Engineer: What surface does this nanobody cover on its target, photosystem reaction center subunit H from a Halobacteriales archaeon?

Analyst: A largely hydrophobic patch on two short helices, bordered by an acidic loop. All structures and binding outcomes here are computed from models, not measured.

Engineer: The target sequence is MTDILAQNLIEKGVMRNDGKEMGTLENITVDLQTGKLESIVVRPKEDIVQSDFEGYDKNSEGNFLVPVGLVESVTDNIMVKDIKELMS

The starting nanobody, numbered sequentially rather than by an antibody scheme, is QVQLQESGGGLVQAGGSLRLSCAASGSIASIFSMGWYRQAPGKLRELVAAIFRSGYLKYADSVKGRFTISRDNAKNTVYLQMNSLKAEDTAVYYCNALDASGPRPLDYWGQGTQVTVSS

Structure prediction before any mutation:
Amino acid sequence: MTDILAQNLIEKGVMRNDGKEMGTLENITVDLQTGKLESIVVRPKEDIVQSDFEGYDKNSEGNFLVPVGLVESVTDNIMVKDIKELMS
Amino acid sequence: QVQLQESGGGLVQAGGSLRLSCAASGSIASIFSMGWYRQAPGKLRELVAAIFRSGYLKYADSVKGRFTISRDNAKNTVYLQMNSLKAEDTAVYYCNALDASGPRPLDYWGQGTQVTVSS
């Protein structure tokens, strides 16, 4: 399986690969010059523990911007790498 | 492509200080994090400190309180201030930059700079 339909991503949960809930997929950004996916936009869950998600970029609306290189897998949820484990 | 230029290594007595610099050039807009690793002879390369685009900082436990990583965005340069140096800090220090913009993260490495701490 090499493709995922965009509608299958709608409203998927986003989690760190260790199981901590991050939020819900809000949007995806695309580089219009290349047509490549850039980032996923994640709306944080209501009662998020901020210290669990330090290091990810945020936009002006308070949503996380997670570069596609940090997306580990797409299963029942979109799994993203833990920032704290990227460096070792 | 990203090029990393390290400087500031050398010989220093235990208890002394050094400041390492790493200047990044090339396609740097997509760099997600920069940091420092070190490798002593016969040991695996280990993370020392990292600074993320968001401003988040990470340190190895062995250097917390003694080393400080910082960034000058105008110069695209990352610094490692190393204080209270010990013999076990002797290693080759490598600058690293991580580009996470593509589907596979890419690491870029400097050539390394030797730090030697004498007793």
């Amino acid at each position: 399986m090499t493709d995922i339909l965009a509608q299958n991503l709608i409203e998927k949960g986003v989690m760190r690969n260790d199981g901590k809930e991050m939020g819900t997929l809000e949007n995806i950004t695309v580089d219009l010059q290349t047509g490549k996916l850039e980032s996923i936009v994640v709306r944080p869950k209501e009662d998020i523990v901020q210290s669990d998600f330090e290091g990810y970029d945020k936009n002006s609306e308070g949503n996380f911007l997670v570069p596609v290189g940090l997306v580990e897998s797409v299963t029942d949820n979109i799994m993203v790498k833990d920032i704290k484990e990227l460096m070792s | 492509q990203v090029q990393l230029q390290e400087s500031g290594g050398g010989l220093v007595q235990a208890g002394g200080s050094l400041r390492l610099s790493c200047a990044a050039s090339g396609s740097i807009a997509s760099i997600f994090s920069m940091g420092w690793y070190r490798q002593a002879p016969g040991k695996l390369r280990e993370l020392v400190a990292a600074i993320f685009r968001s401003g988040y900082l990470k340190y190895a436990d062995s250097v917390k309180g003694r080393f400080t990583i910082s960034r000058d965005n105008a110069k695209n340069t990352v610094y490692l201030q190393m204080n209270s140096l010990k013999a076990e800090d002797t290693a080759v220090y490598y600058c690293n930059a991580l580009d996470a913009s593509g589907p596979r993260p890419l690491d870029y490495w400097g050539q390394g700079t030797q730090v030697t701490v004498s007793s």

How does the nanobody fare with Arg53Ser, Ser54Thr and Tyr56Ala in CDR2?

Analyst: Arg53 forms a salt bridge with target Asp57, Ser54 hydrogen-bonds to target Gly55's backbone, and binder Tyr56 lies against target Glu54 and Gly55. Predicted binding is greatly reduced, with no reliable pose. Changing all three probably loosens the grip on the acidic loop.

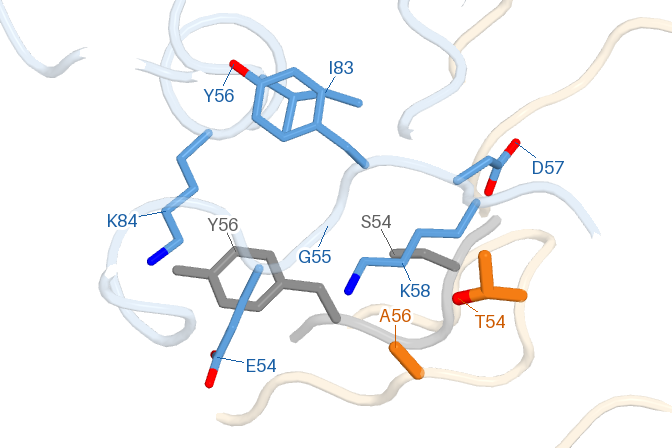
Ser54Thr and Tyr56Ala near target Glu54, Gly55 and Asp57, with old side chains gray, new ones orange and target residues blue. These views use one predicted model apiece and draw its polar contacts as dashes; the text counts only contacts that most of the models share.

Engineer: What about Ser33Phe, Phe52Ile and Tyr56His?

Analyst: Ser33 grazes target Met87, Phe52 rests on target Ile83 and Met87, and binder Tyr56 covers the acidic loop. Predicted affinity falls steeply. The placement is uncertain, so no single mutation can be blamed.

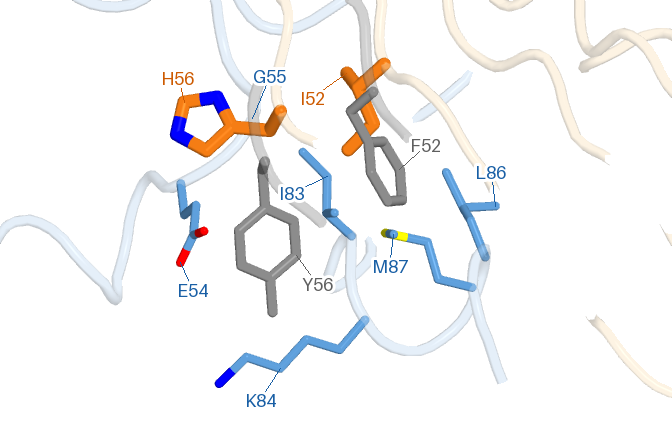
Phe52Ile and Tyr56His near target Glu54, Ile83 and Met87.

Engineer: And Phe52Ser, Lys58Tyr and Pro103Tyr?

Analyst: Phe52 covers the same hydrophobic pair, binder Lys58 hydrogen-bonds to target Lys84's backbone, and Pro103 in CDR3 brushes target Val68 and Gly69. The set is predicted to be strongly deleterious, leaving no dependable pose. Serine may leave the hydrophobic patch uncovered.

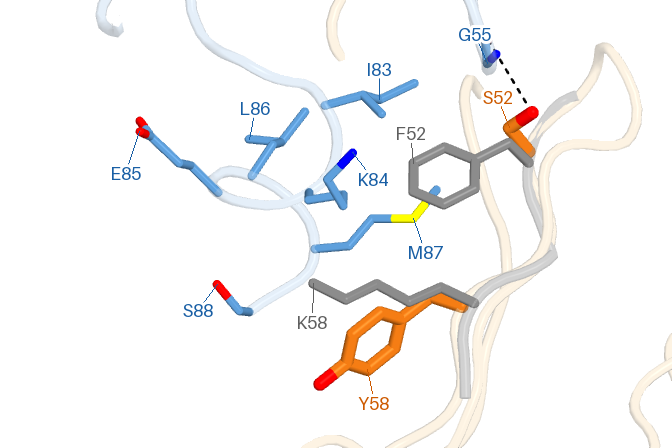
Phe52Ser and Lys58Tyr near target Ile83, Lys84 and Met87.

Engineer: How do Tyr56Lys, Ser101Met and Pro103Arg do?

Analyst: Binder Tyr56 contacts target Glu54 and Gly55, while Ser101 and Pro103 only skim the area around target Val68. The modelled interface deteriorates badly. Without a trustworthy pose, the cause stays open.

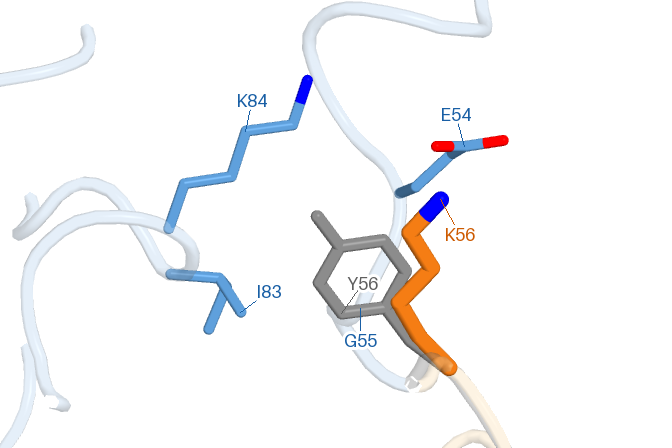
Tyr56Lys, laid onto the earlier pose, near target Glu54 and Gly55.

Engineer: What of Lys58Asn, Ala100Leu and Gly102Arg?

Analyst: Binder Lys58 leans on target Lys84, Ala100 touches target Pro67 and Leu70, and positions 100 and 102 make backbone hydrogen bonds with target Gly69. Predicted binding is improved, making this the best design so far. Both backbone bonds survive, and Leu100 also presses against Gly69. Asn58 gives up Lys84, while binder Tyr56 gains hydrogen bonds to target Glu54 and Lys84, and framework Tyr37 gains one to target Met87's backbone. Fuller hydrophobic packing may help, though the mutations cannot be separated.

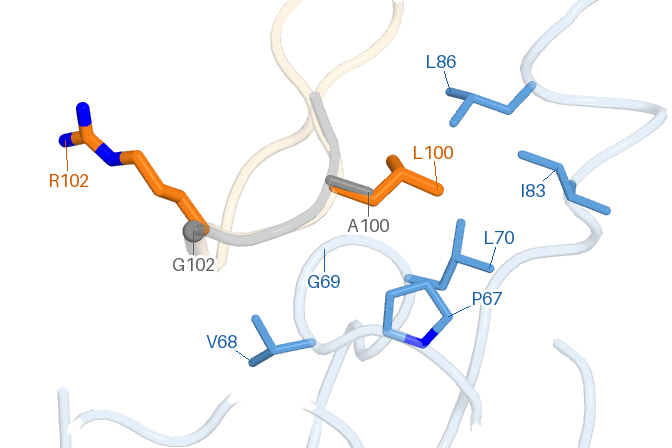
Ala100Leu and Gly102Arg near target Pro67, Gly69 and Leu70.

Engineer: Building on that, what does Phe32Tyr do in CDR1?

Analyst: Phe32 sits on target Pro67 and Ile83. Predicted binding is essentially unchanged, so phenylalanine stays. Tyrosine keeps both contacts and hydrogen-bonds to the backbone of target Gly55 and Asp57, perhaps only repaying the cost of stripping water from its hydroxyl.

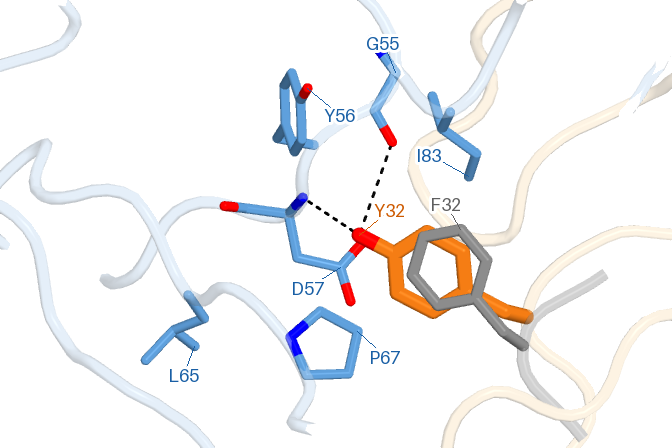
Phe32Tyr near target Gly55, Asp57, Pro67 and Ile83.

Engineer: And Phe32Arg, Ser33Val and Phe52Ile?

Analyst: The two phenylalanines together cover target Gly55, Pro67, Ile83 and Met87, which Ser33 just reaches. This candidate is predicted to impair binding severely. No convincing pose emerges, plausibly because two central rings disappear.

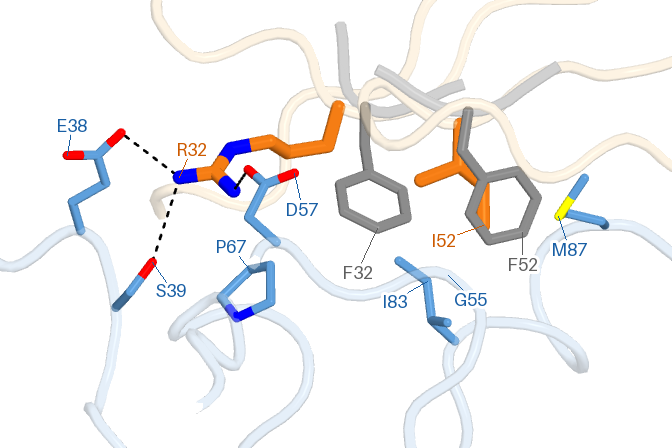
Phe52Ile and Phe32Arg near target Pro67, Ile83 and Met87.

Engineer: What about Arg104Pro?

Analyst: Arg104 has no lasting target contact. Predicted affinity rises, and this becomes the best design so far. Pro104 only grazes target Gly69, but Pro103 now settles against it and Pro105 reaches target Lys81. Proline may stiffen CDR3 in a useful shape. The gain comes despite losing Arg53's salt bridge and binder Tyr56's contacts with target Lys84.

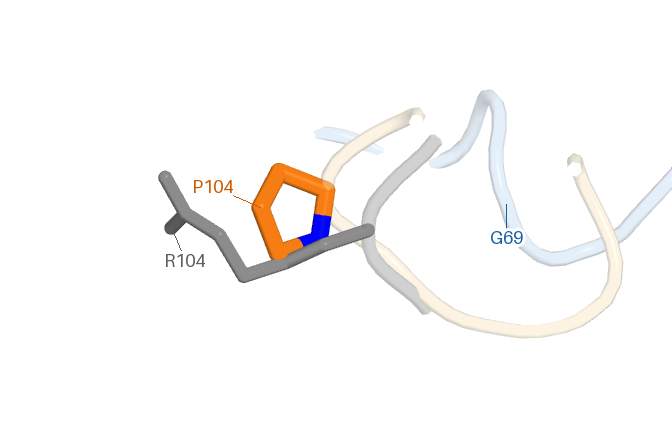
Arg104Pro beside target Gly69.

Engineer: How does Leu98Trp fare?

Analyst: Leu98 lightly touches target Ile83. The mutation is predicted to be highly deleterious. Tryptophan reaches target Leu86 and Met87, but the nanobody shifts, suggesting the ring is too bulky for this space.

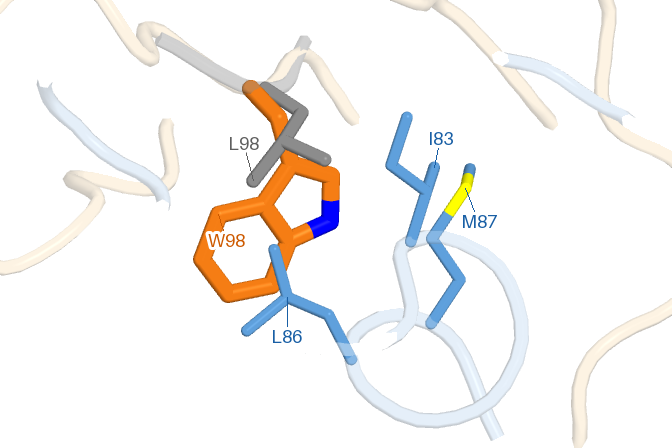
Leu98Trp near target Ile83, Leu86 and Met87.

Engineer: And Phe32Arg alone?

Analyst: Phe32 still spans target Pro67 and Ile83. Predicted affinity falls sharply. Arginine keeps only Pro67, and the hydrogen bonds from binder Tyr37 and Ser54 disappear, although Arg53's salt bridge returns. A charged, flexible chain seems a poor substitute for a ring on this hydrophobic spot.

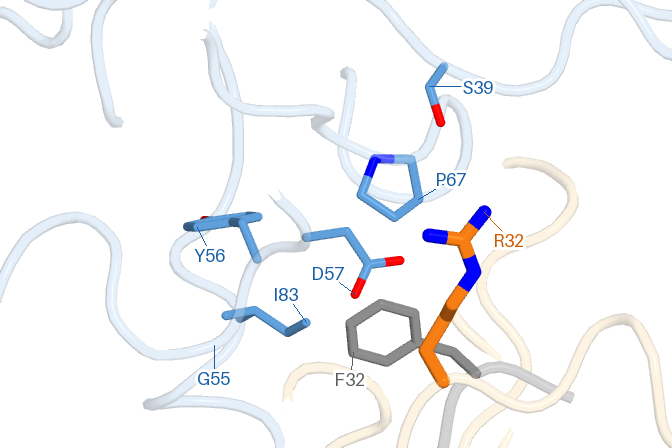
Phe32Arg near target Asp57, Pro67 and Ile83.

Engineer: What about Leu100Phe, Ser101Gly and Pro105Asp?

Analyst: Leu100 lies on target Pro67 and Leu70, Ser101 skims target Val68, and Pro105 meets target Lys81 and Leu86. Predicted binding is much reduced, and the pose is unresolved. Added flexibility and a charge near Leu86 could both contribute.

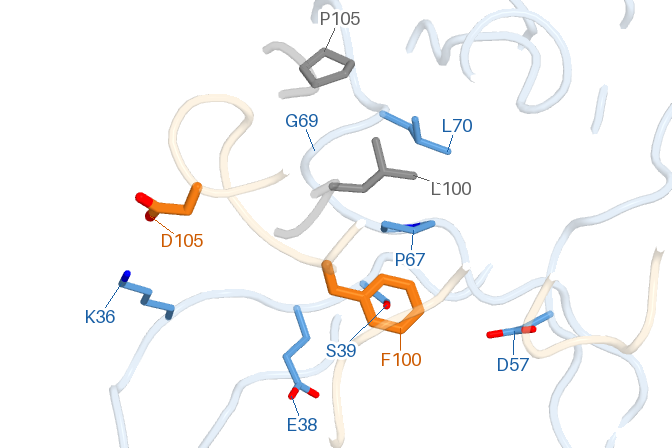
Leu100Phe and Pro105Asp with target Pro67, Gly69 and Leu70.

Engineer: And Phe52Ile by itself?

Analyst: Phe52 touches target Gly55, Ile83 and Met87. The modelled interface deteriorates greatly. Isoleucine loses Ile83, and binder Ser54 loses its bond to Gly55. The ring probably bridges helix and loop in a way smaller side chains cannot, which may also explain the earlier candidates that replace it.

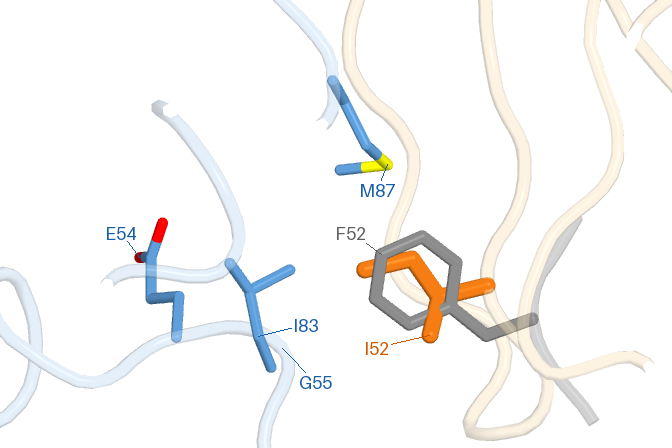
Phe52Ile near target Gly55, Ile83 and Met87.

Engineer: How about Tyr56Asp, Leu98Ile and Arg102Lys?

Analyst: Binder Tyr56 hydrogen-bonds to target Glu54, Leu98 grazes target Ile83, and Arg102 sits near the like-charged target Lys36. Predicted binding is reduced. Asp56 bonds to target Gly55's backbone instead, Ile98 meets target Leu86, and Lys102 makes little contact. Placing an acid beside Glu54 is a possible cause.

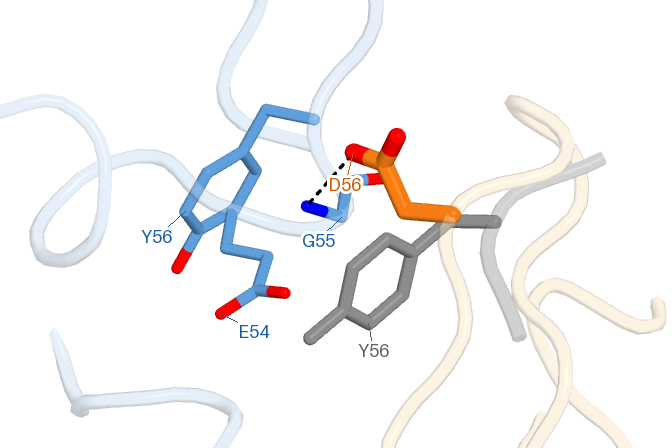
Tyr56Asp near target Glu54 and Gly55.

Engineer: What do Ser30Gly, Ser33Val and Met34Val do?

Analyst: Ser33 brushes target Met87, while the other two make no persistent target contact. The combination is predicted to be beneficial and becomes the best design so far. Val33 packs against Met87, Phe32 gains target Tyr56, and Ser54 gains target Asp57, though Phe52 loses target Ile83. Valine plausibly suits methionine better than polar serine does, but Gly30 and Val34, still out of contact, might reshape CDR1.

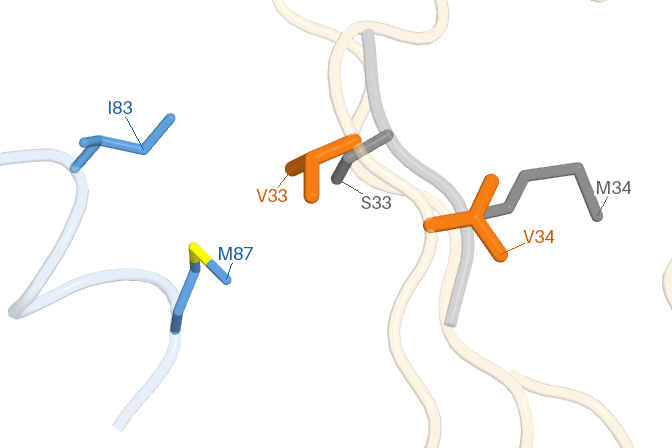
Ser33Val and Met34Val with target Ile83 and Met87.

Engineer: And Phe32Val, Pro103Asp and Pro105Leu?

Analyst: Phe32 contacts target Tyr56, Pro67 and Ile83, Pro103 rests on target Gly69, and Pro105 on target Lys81 and Leu86. Predicted affinity falls a long way, with no credible pose. Losing a ring and two prolines likely costs both packing and rigidity.

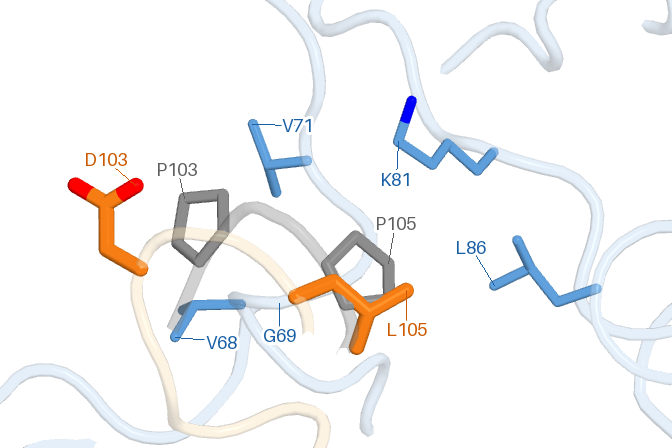
Pro105Leu and Pro103Asp, laid onto the earlier pose, near target Gly69, Lys81 and Leu86.

Engineer: What about Val33Ile, Arg53Lys and Pro104Asp?

Analyst: Val33 sits against target Met87, while Arg53 and Pro104 only just reach target Asp57 and Gly69, respectively. These are predicted to impair binding greatly. Ile33 adds target Ile83 and Lys53 remains marginal, but Asp104 has no stable contact. Pro103 leaves Gly69, and Pro105 trades target Lys81 and Leu86 for Gly69, again suggesting that Pro104 organizes CDR3.

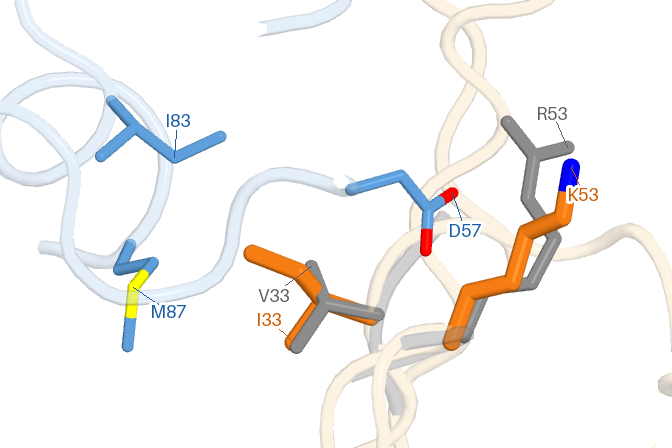
Val33Ile and Arg53Lys near target Asp57, Ile83 and Met87.

Engineer: Which design comes out best overall?

Analyst: The one carrying Ser30Gly, Ser33Val, Met34Val, Lys58Asn, Ala100Leu, Gly102Arg and Arg104Pro. Its predicted binding is greatly improved over the start, with a confidently modelled interface.

Its sequence is QVQLQESGGGLVQAGGSLRLSCAASGSIAGIFVVGWYRQAPGKLRELVAAIFRSGYLNYADSVKGRFTISRDNAKNTVYLQMNSLKAEDTAVYYCNALDLSRPPPLDYWGQGTQVTVSS

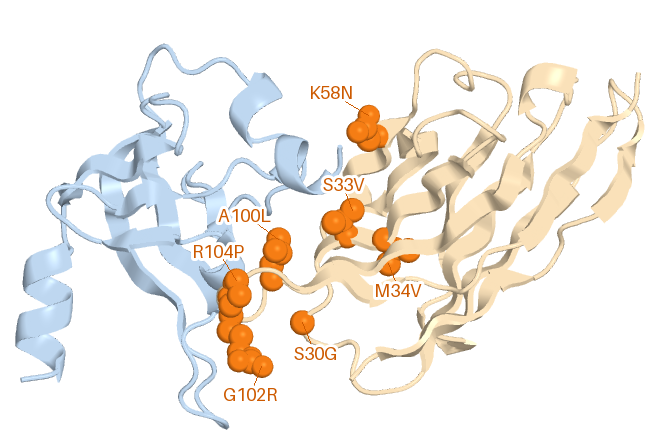
The final complex, with the target pale blue, the binder pale orange and side chains that differ from the start as orange spheres.

Engineer: So what does this target want from a binder?

Analyst: The predictions favor well-fitted hydrophobic coverage, edged with hydrogen bonds. Aromatic rings belong at binder position 32, over target Pro67 and Ile83, and at 52, between target Gly55 and Met87. Binder Val33, Tyr37 and Leu47 surround that methionine, while Ser54 and Tyr56 hydrogen-bond to the acidic loop.

In CDR3, they favor leucine at 98 against target Ile83 and Leu86, leucine at 100 with its backbone bonded to target Gly69, and prolines from 103 to 105. They argue against arginine at 32, isoleucine at 52 and tryptophan at 98, and less certainly against replacing binder Tyr56 or putting acids in the proline stretch. Extra polar contacts alone do not ensure better predicted binding.